# A minibinder at the helix and loop of a response regulator domain

A methionine on a proline-flanked stretch of loop marks this site on the target, a response regulatory domain-containing protein. Beside the loop runs a helix bearing both nonpolar and acidic side chains. A 78-residue minibinder faces this surface with its first two helices.

Target sequence: MTFPTATKSAAALESIMYVEDDLDIQSIATMALESIGGFSVTLCSSGREALQAIENGIQPDLILLDVMMPNMDGPTTLAALRKLPQTATTPTIFMTAKAQPHEIAHFKVLGALDVIAKPFDPMLLAQQIRQVWEQKP

Starting binder: SALERYLVRRAKNILNYFFQFAGKQEDPEEYFDEIFSLMKEYVKKQLGPDGDPEIFDNFVEAVREYIEYLKRELAKLQ

Modelled complex:
């Protein structure tokens, strides 16, 4: 039996699944995440696309998930993702215009690591995500 | 072309989003320079490796002009 050689305390954040239905916001955030952040981005236009991507073998390090989406909102999408073994514990950040303290607390109870307020500064988005990642329990 | 006009309209929406943050920057000119670089990368990805270079050139010119418009709008707010 060999011991694991990789440390998990400083695991790299490389791949993000980004779930967002608005085409312009998709483009803005994907540019920020790929070009500024250097992340590999799997873009999903809906919660159902996100579930399908996971079923198809995508394994993101982190899920960035919009709250307000038609048909299947962010909280519903997260609940469905948590039922899949592949994403049962995957760190997730909600993106929402509803960022009052009680709303943030509620999203954390739903299983989100943190919340990023919309509108977000695209030049700072990658840094915000890295800060959340580095401070996760 | 219709594709060019579509891409320019999408670009203006993206630029208006960035503009919300321009007045908060220590160096707004640097902010706009970075945005311009991102927009060139954006259209390159949209057109792909076989994209029409005339569409690329016209897009870049249209974006440059719109950024100059946004810089003038920022000056009015300051």
């Amino acid at each position: 039996m060999t011991f694991p050689t990789a440390t998990k305390s400083a695991a790299a954040l490389e791949s993000i699944m980004y779930v967002e239905d608005d085409l312009d916001i998709q483009s803005i955030a994907t540019m920020a995440l790929e070009s500024i952040g250097g992340f590999s981005v799997t873009l999903c236009s809906s919660g159902r696309e996100a579930l399908q991507a996971i079923e198809n073998g995508i394994q993101p390090d982190l899920i960035l998930l919009d709250v307000m989406m038609p048909n299947m909102d962010g909280p519903t999408t997260l609940a469905a993702l948590r039922k899949l073994p592949q994403t049962a514990t995957t760190p997730t950040i909600f993106m929402t215009a509803k960022a009052q303290p009680h709303e943030i607390a509620h999203f954390k109870v739903l299983g989100a690591l943190d919340v990023i307020a919309k509108p977000f500064d695209p030049m700072l988005l990658a840094q915000q995500i890295r800060q959340v990642w580095e401070q996760k329990p | 072309s219709a594709l060019e006009r579509y891409l320019v309209r999408r670009a203006k929406n993206i630029l208006n989003y960035f503009f919300q943050f321009a007045g908060k920057q220590e160096d707004p000119e640097e902010y706009f320079d970075e945005i311009f670089s991102l927009m060139k990368e954006y259209v390159k990805k949209q057109l792909g490796p076989d994209g029409d270079p005339e569409i690329f050139d016209n897009f870049v010119e249209a974006v440059r002009e719109y950024i100059e418009y946004l810089k003038r709008e920022l000056a009015k707010l300051q």

All structures and outcomes here are computed, and none has been tested experimentally. Each step makes one substitution in the parent, meaning the best binder so far.

## The target's loop and neighboring helix

Q: How does predicted affinity change with I35V?

A: It rises, and this variant becomes the parent. On binder helix 2, Ile35 only grazes target Met123, whereas the smaller valine settles against it, perhaps by allowing a closer approach. The gain comes even though binder Tyr31 loses its hydrogen bond to target Asp121.

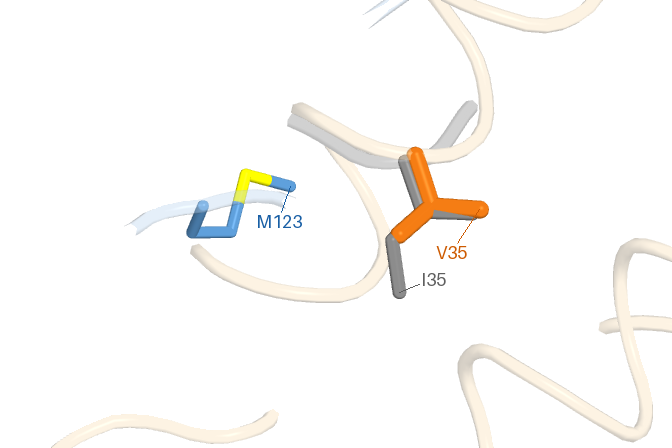
I35V beside target Met123, with the old side chain gray, the new one orange and the target's residues blue. In every panel, a dashed line is a polar contact in that particular model; some don't hold up in repeat predictions, and the text doesn't count them.

Q: K45L: keep or toss?

A: Toss; predicted binding worsens greatly. Lys45 on binder helix 2 forms a salt bridge with target Glu34. Leucine merely brushes Glu34 and neighboring Ser35, apparently offering little in place of the charge pair. Binder Ile14 also loses contact with target Met31.

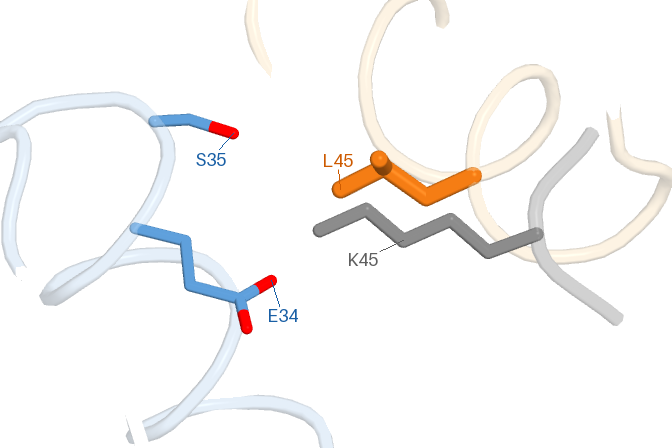
K45L with target Glu34 and Ser35.

Q: What is the likely consequence of F18Y for target engagement?

A: Probably much weaker engagement. Phe18 on binder helix 1 lies against target Pro122 and Met123. Tyrosine retains both and adds target Met31, so lost packing is not the explanation. Its hydroxyl may be costly to bury among nonpolar side chains.

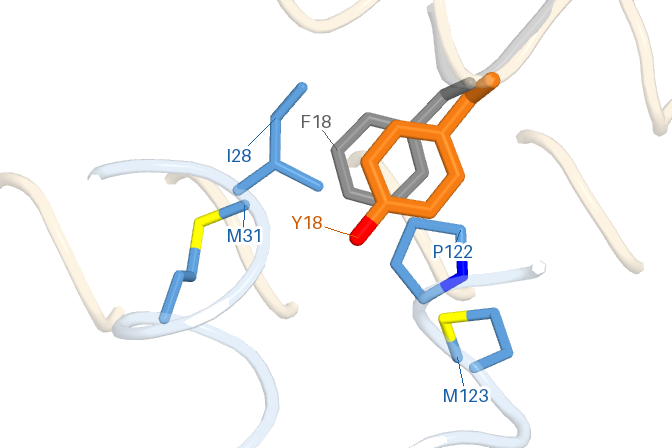
F18Y among target Ile28, Met31, Pro122 and Met123.

Q: Hypothetically, would F21W make binding worse or better?

A: Far worse, by prediction. Phe21 on binder helix 1 covers the target loop from Pro119 through Pro122. Tryptophan gains a hydrogen bond to the backbone of target Phe120 but gives up Pro122, and binder Leu38 parts from target Met123. The larger ring may disturb the fit along the loop.

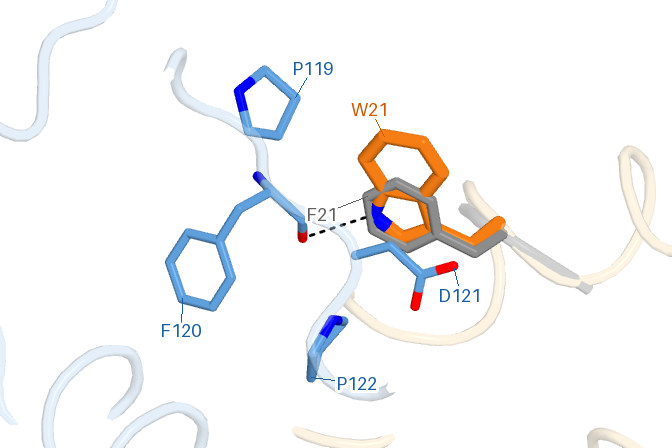
F21W against target Pro119, Phe120, Asp121 and Pro122.

Q: Should I expect L38M to boost binding?

A: No, expect about the same binding, so the parent keeps Leu38. At this position on binder helix 2, leucine and methionine both touch target Met31, Ile36 and Met123. A flexible nonpolar side chain of similar size seems to serve equally well.

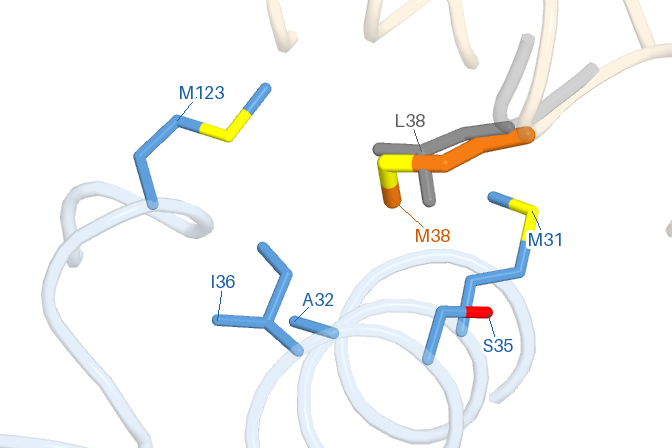
L38M with target Met31, Ala32, Ser35, Ile36 and Met123.

Q: What happens to predicted affinity with Y17Q?

A: It falls sharply. Tyr17 on binder helix 1 spans the target's helix and loop, touching Ile25, Ile28, Pro119 and Pro122 while hydrogen bonding to the Phe120 backbone. Glutamine retains only Ile28, presumably lacking the ring's reach and breadth. The hydrogen bond between binder Asn13 and target Asp24 also disappears.

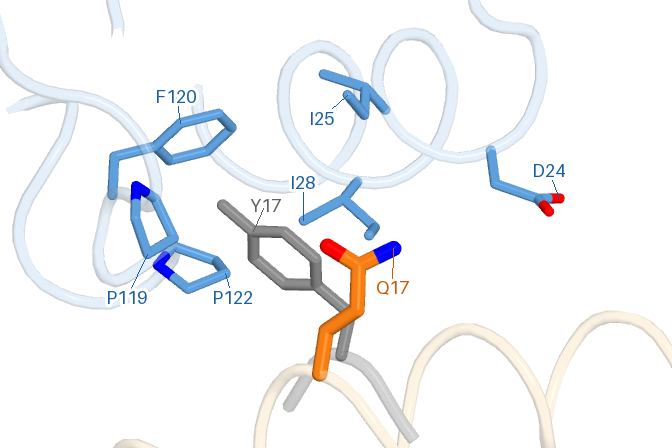
Y17Q with target Asp24, Ile25, Ile28, Pro119, Phe120 and Pro122.

Q: Is F21Y one to keep or toss, binding-wise?

A: Toss; binding is predicted to be far worse. Binder Phe21 rests along target Pro119 through Pro122, but the tyrosine variant cannot be placed reliably on the target. The added hydroxyl may be hard to accommodate, though there are no dependable contacts to confirm that.

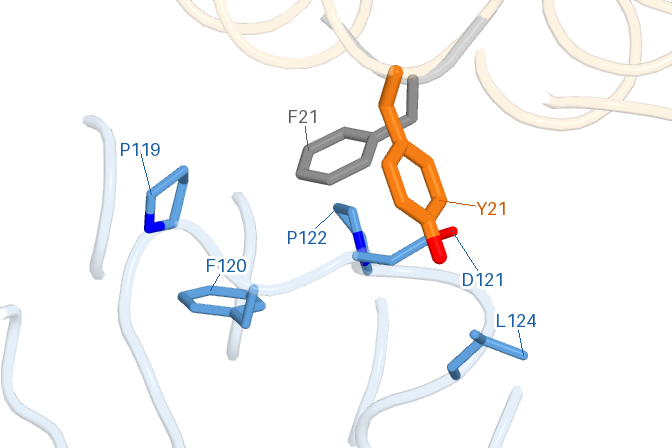
F21Y, with the variant laid onto the parent's pose, near target Pro119 through Pro122 and Leu124.

Q: What do you predict V35L does to target engagement?

A: It probably weakens it greatly. Binder Val35 and its leucine replacement both meet target Met123, so the contacts do not explain the drop. Since valine outranks both isoleucine and leucine, space here may be limited.

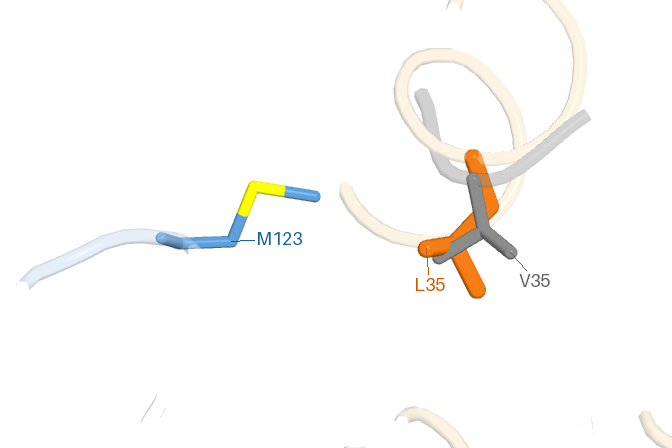
V35L beside target Met123.

Q: Would F21E, hypothetically, make this a worse binder or a better one?

A: Much worse, as modelled. Binder Phe21 covers target Pro119 through Pro122, whereas glutamate scarcely reaches Pro119 and Phe120. Binder Tyr17 also loses its contact with target Ile28 and its hydrogen bond to Phe120. A carboxylate likely suits neither the loop's nonpolar surface nor its acidic Asp121.

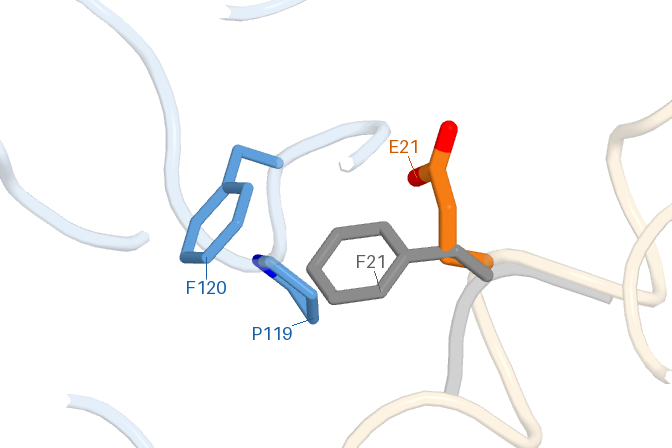
F21E near target Pro119 and Phe120, with the parent laid onto the new pose.

Q: Is Y17L likely to boost binding?

A: No, expect a steep decline. Leucine touches only target Pro122, giving up binder Tyr17's contacts with Ile25, Ile28 and Pro119 and its hydrogen bond to the target backbone. Binder Phe21 also slips off Pro122. Nonpolar character alone appears insufficient here.

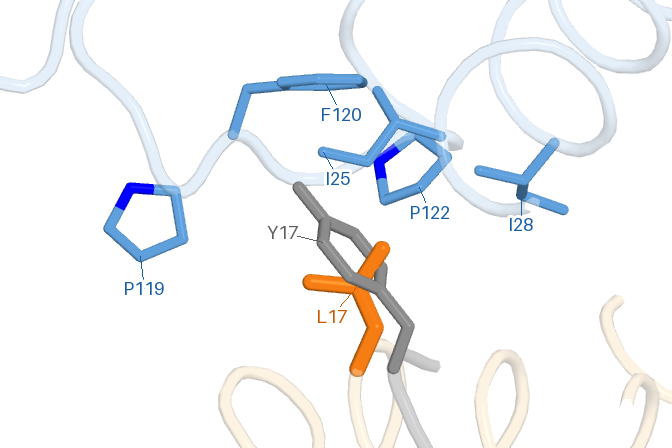
Y17L with target Ile25, Ile28, Pro119, Phe120 and Pro122.

Q: How does predicted affinity respond to Y31F?

A: It rises, and the substitution is carried forward. Either ring on binder helix 2 rests against target Met123, although binder Leu38 now loses that contact. In the parent, Tyr31 has no hydrogen bond to target Asp121, so removing its hydroxyl may spare the cost of burying an unpaired polar group.

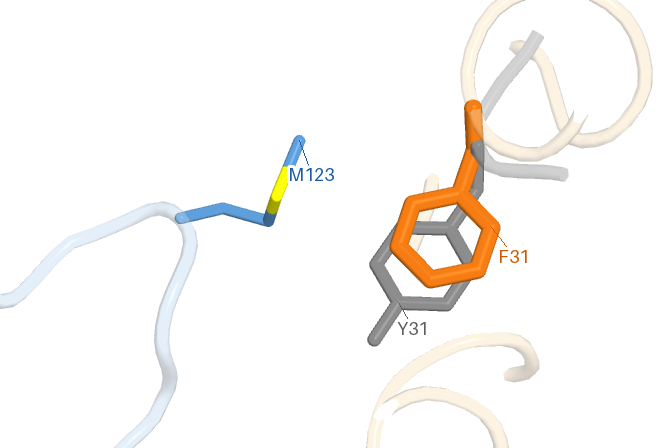
Y31F beside target Met123.

## Along the target helix, from Leu23 to Met31

Q: Y6V: keep or toss?

A: Toss; predicted binding worsens. Tyr6 on binder helix 1 only skims target Leu23, and valine makes no lasting contact. Binder Arg10 and Asn13 also lose packing against target Leu23 and Asp24, respectively, suggesting that the ring supports this edge of the interface.

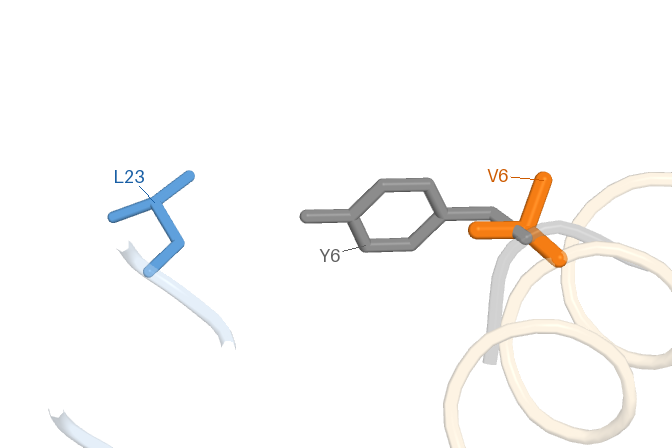
Y6V near target Leu23.

Q: What would Y42W mean for target engagement?

A: Probably stronger engagement, and this variant becomes the parent. Tyr42 on binder helix 2 sits against target Ser27 and Met31. Tryptophan preserves both contacts and adds a hydrogen bond to Ser27, while binder Met39 now reaches target Met31. The indole plausibly suits this mixed patch by pairing a broad nonpolar face with an NH donor.

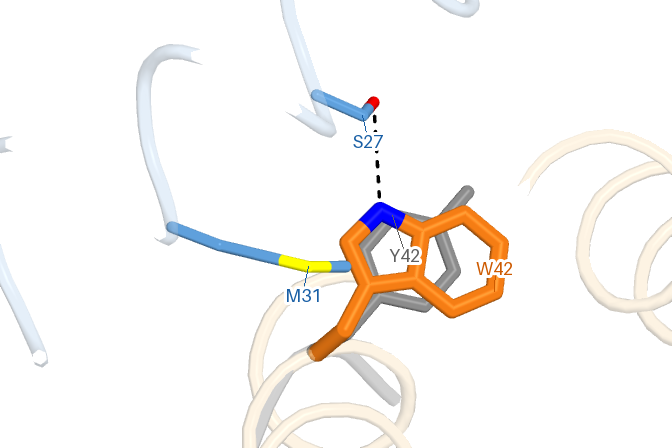
Y42W with target Ser27 and Met31.

Q: Hypothetically, is binding worse or better with R10H?

A: Worse, by prediction. Arg10 on binder helix 1 forms a salt bridge with target Asp24 and hydrogen bonds to target Ser27 and the Leu23 backbone. Histidine hydrogen bonds to Asp24 and Ser27 but loses the salt bridge and Leu23, probably because it is shorter and mostly uncharged. Binder Trp42 also loses its hydrogen bond.

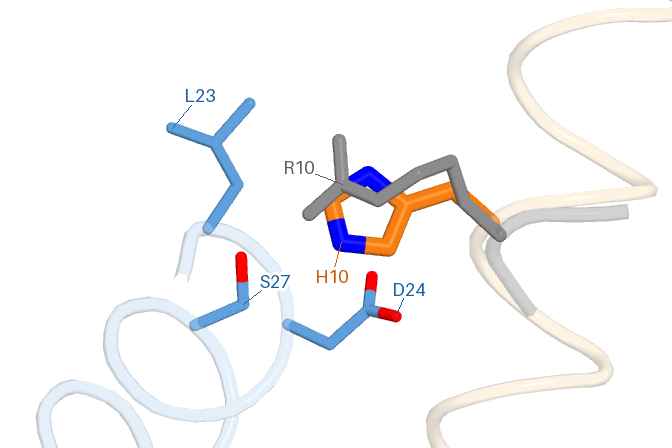
R10H with target Leu23, Asp24 and Ser27.

Q: Should I expect a boost from I14V?

A: No, expect a large decline in binding. Ile14 on binder helix 1 contacts target Ile28 and Met31, and so does valine. The unchanged partners leave the result unexplained, though a side chain one carbon smaller may fill the space less snugly.

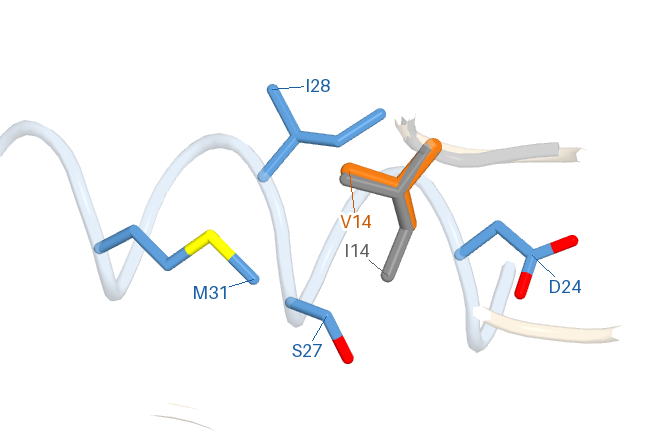
I14V among target Asp24, Ser27, Ile28 and Met31.

## The proline loop and the ends of the target helix

Q: What change in predicted affinity follows F21H?

A: It falls steeply. Histidine hydrogen bonds to the backbone of target Phe120 and touches Asp121 and Pro122, but lacks binder Phe21's packing against target Pro119 and Phe120. As with tryptophan, a new hydrogen bond seems unable to repay poorer coverage of the loop.

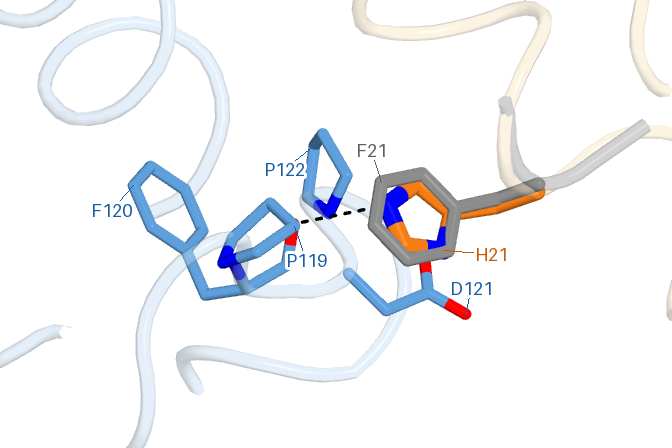
F21H against target Pro119, Phe120, Asp121 and Pro122.

Q: Binding-wise, should L38I be kept or tossed?

A: Tossed; predicted binding worsens. Binder Leu38 and isoleucine both meet target Met31 and Ile36, so the local contacts give no clear reason. Because methionine is tolerated, isoleucine's branching next to the backbone may be the difficulty.

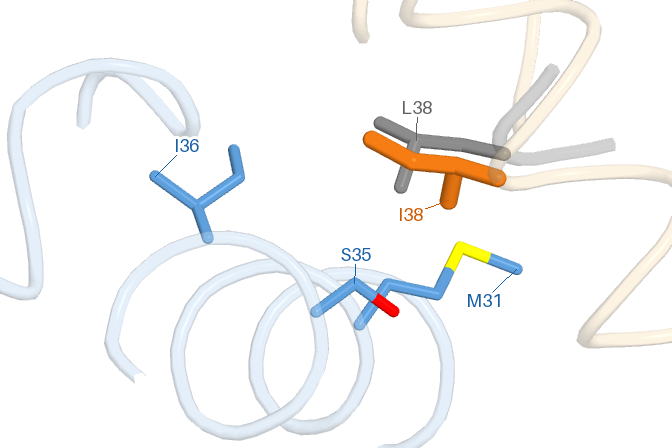
L38I with target Met31, Ser35 and Ile36.

Q: What is the forecast for target engagement with Y17K?

A: Probably far weaker engagement. Lysine forms salt bridges with target Asp22 and Asp24, abandoning binder Tyr17's nonpolar contacts and its hydrogen bond to the target loop. Binder Asn13 also loses its bond to Asp24. The new charge pairs apparently cannot replace a ring that joins helix and loop.

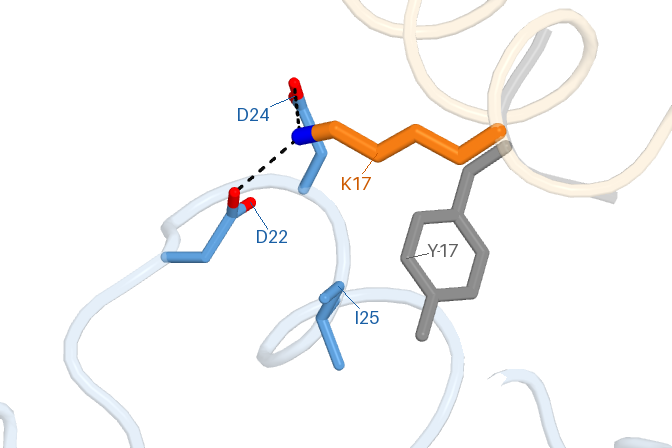
Y17K near target Asp22, Asp24 and Ile25, with the parent laid onto the new pose.

Q: Would E41D, hypothetically, make binding worse or better?

A: Neither; predicted binding is about level, and the parent stays. Glu41 on binder helix 2 hydrogen bonds to target Ser35, while the shorter aspartate has no persistent target contact. That bond therefore seems to contribute little.

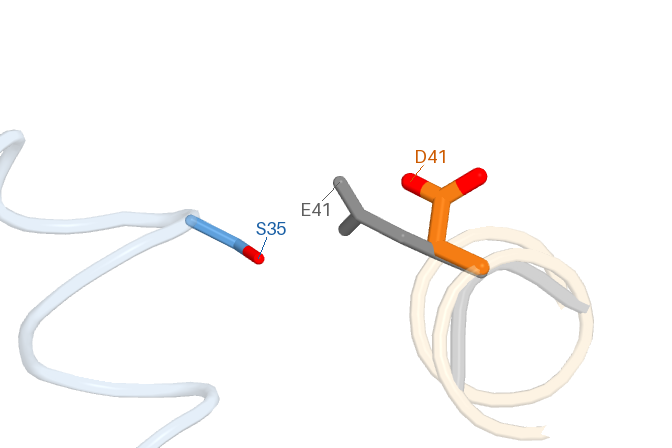
E41D near target Ser35.

## The whole interface

The best design carries I35V, Y31F and Y42W. It is predicted to bind far better than the starting binder, and its interface is modelled with confidence.

Final binder: SALERYLVRRAKNILNYFFQFAGKQEDPEEFFDEVFSLMKEWVKKQLGPDGDPEIFDNFVEAVREYIEYLKRELAKLQ

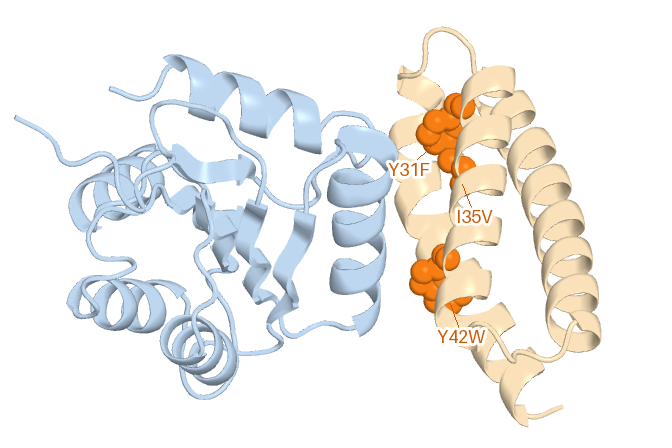
The final complex, with the target pale blue, the binder pale orange and the side chains changed by I35V, Y31F and Y42W as orange spheres.

On binder helix 1, the predictions favor a closely fitted, largely nonpolar core. Ile14 meets target Ile28 and Met31, Tyr17 spans helix and loop while bonding to the backbone of target Phe120, and binder Phe18 and Phe21 lay plain aromatic rings against the loop.

On binder helix 2, they favor a small Val35 and a hydroxyl-free Phe31 beside target Met123, leucine or methionine at position 38, and Trp42 against target Ser27 and Met31. Around the edges, they favor long, positive side chains, with binder Arg10 facing target Asp24 and binder Lys45 facing target Glu34. Binder position 6 does better with tyrosine than valine, while position 41 accepts either acidic residue.

The predictions argue against adding hydroxyls to binder Phe18 or Phe21, shrinking Ile14, putting leucine at position 35 or isoleucine at 38, and removing the edge salt bridges. They also disfavor trading the ring packing at binder positions 17 and 21 for new hydrogen bonds or charge pairs.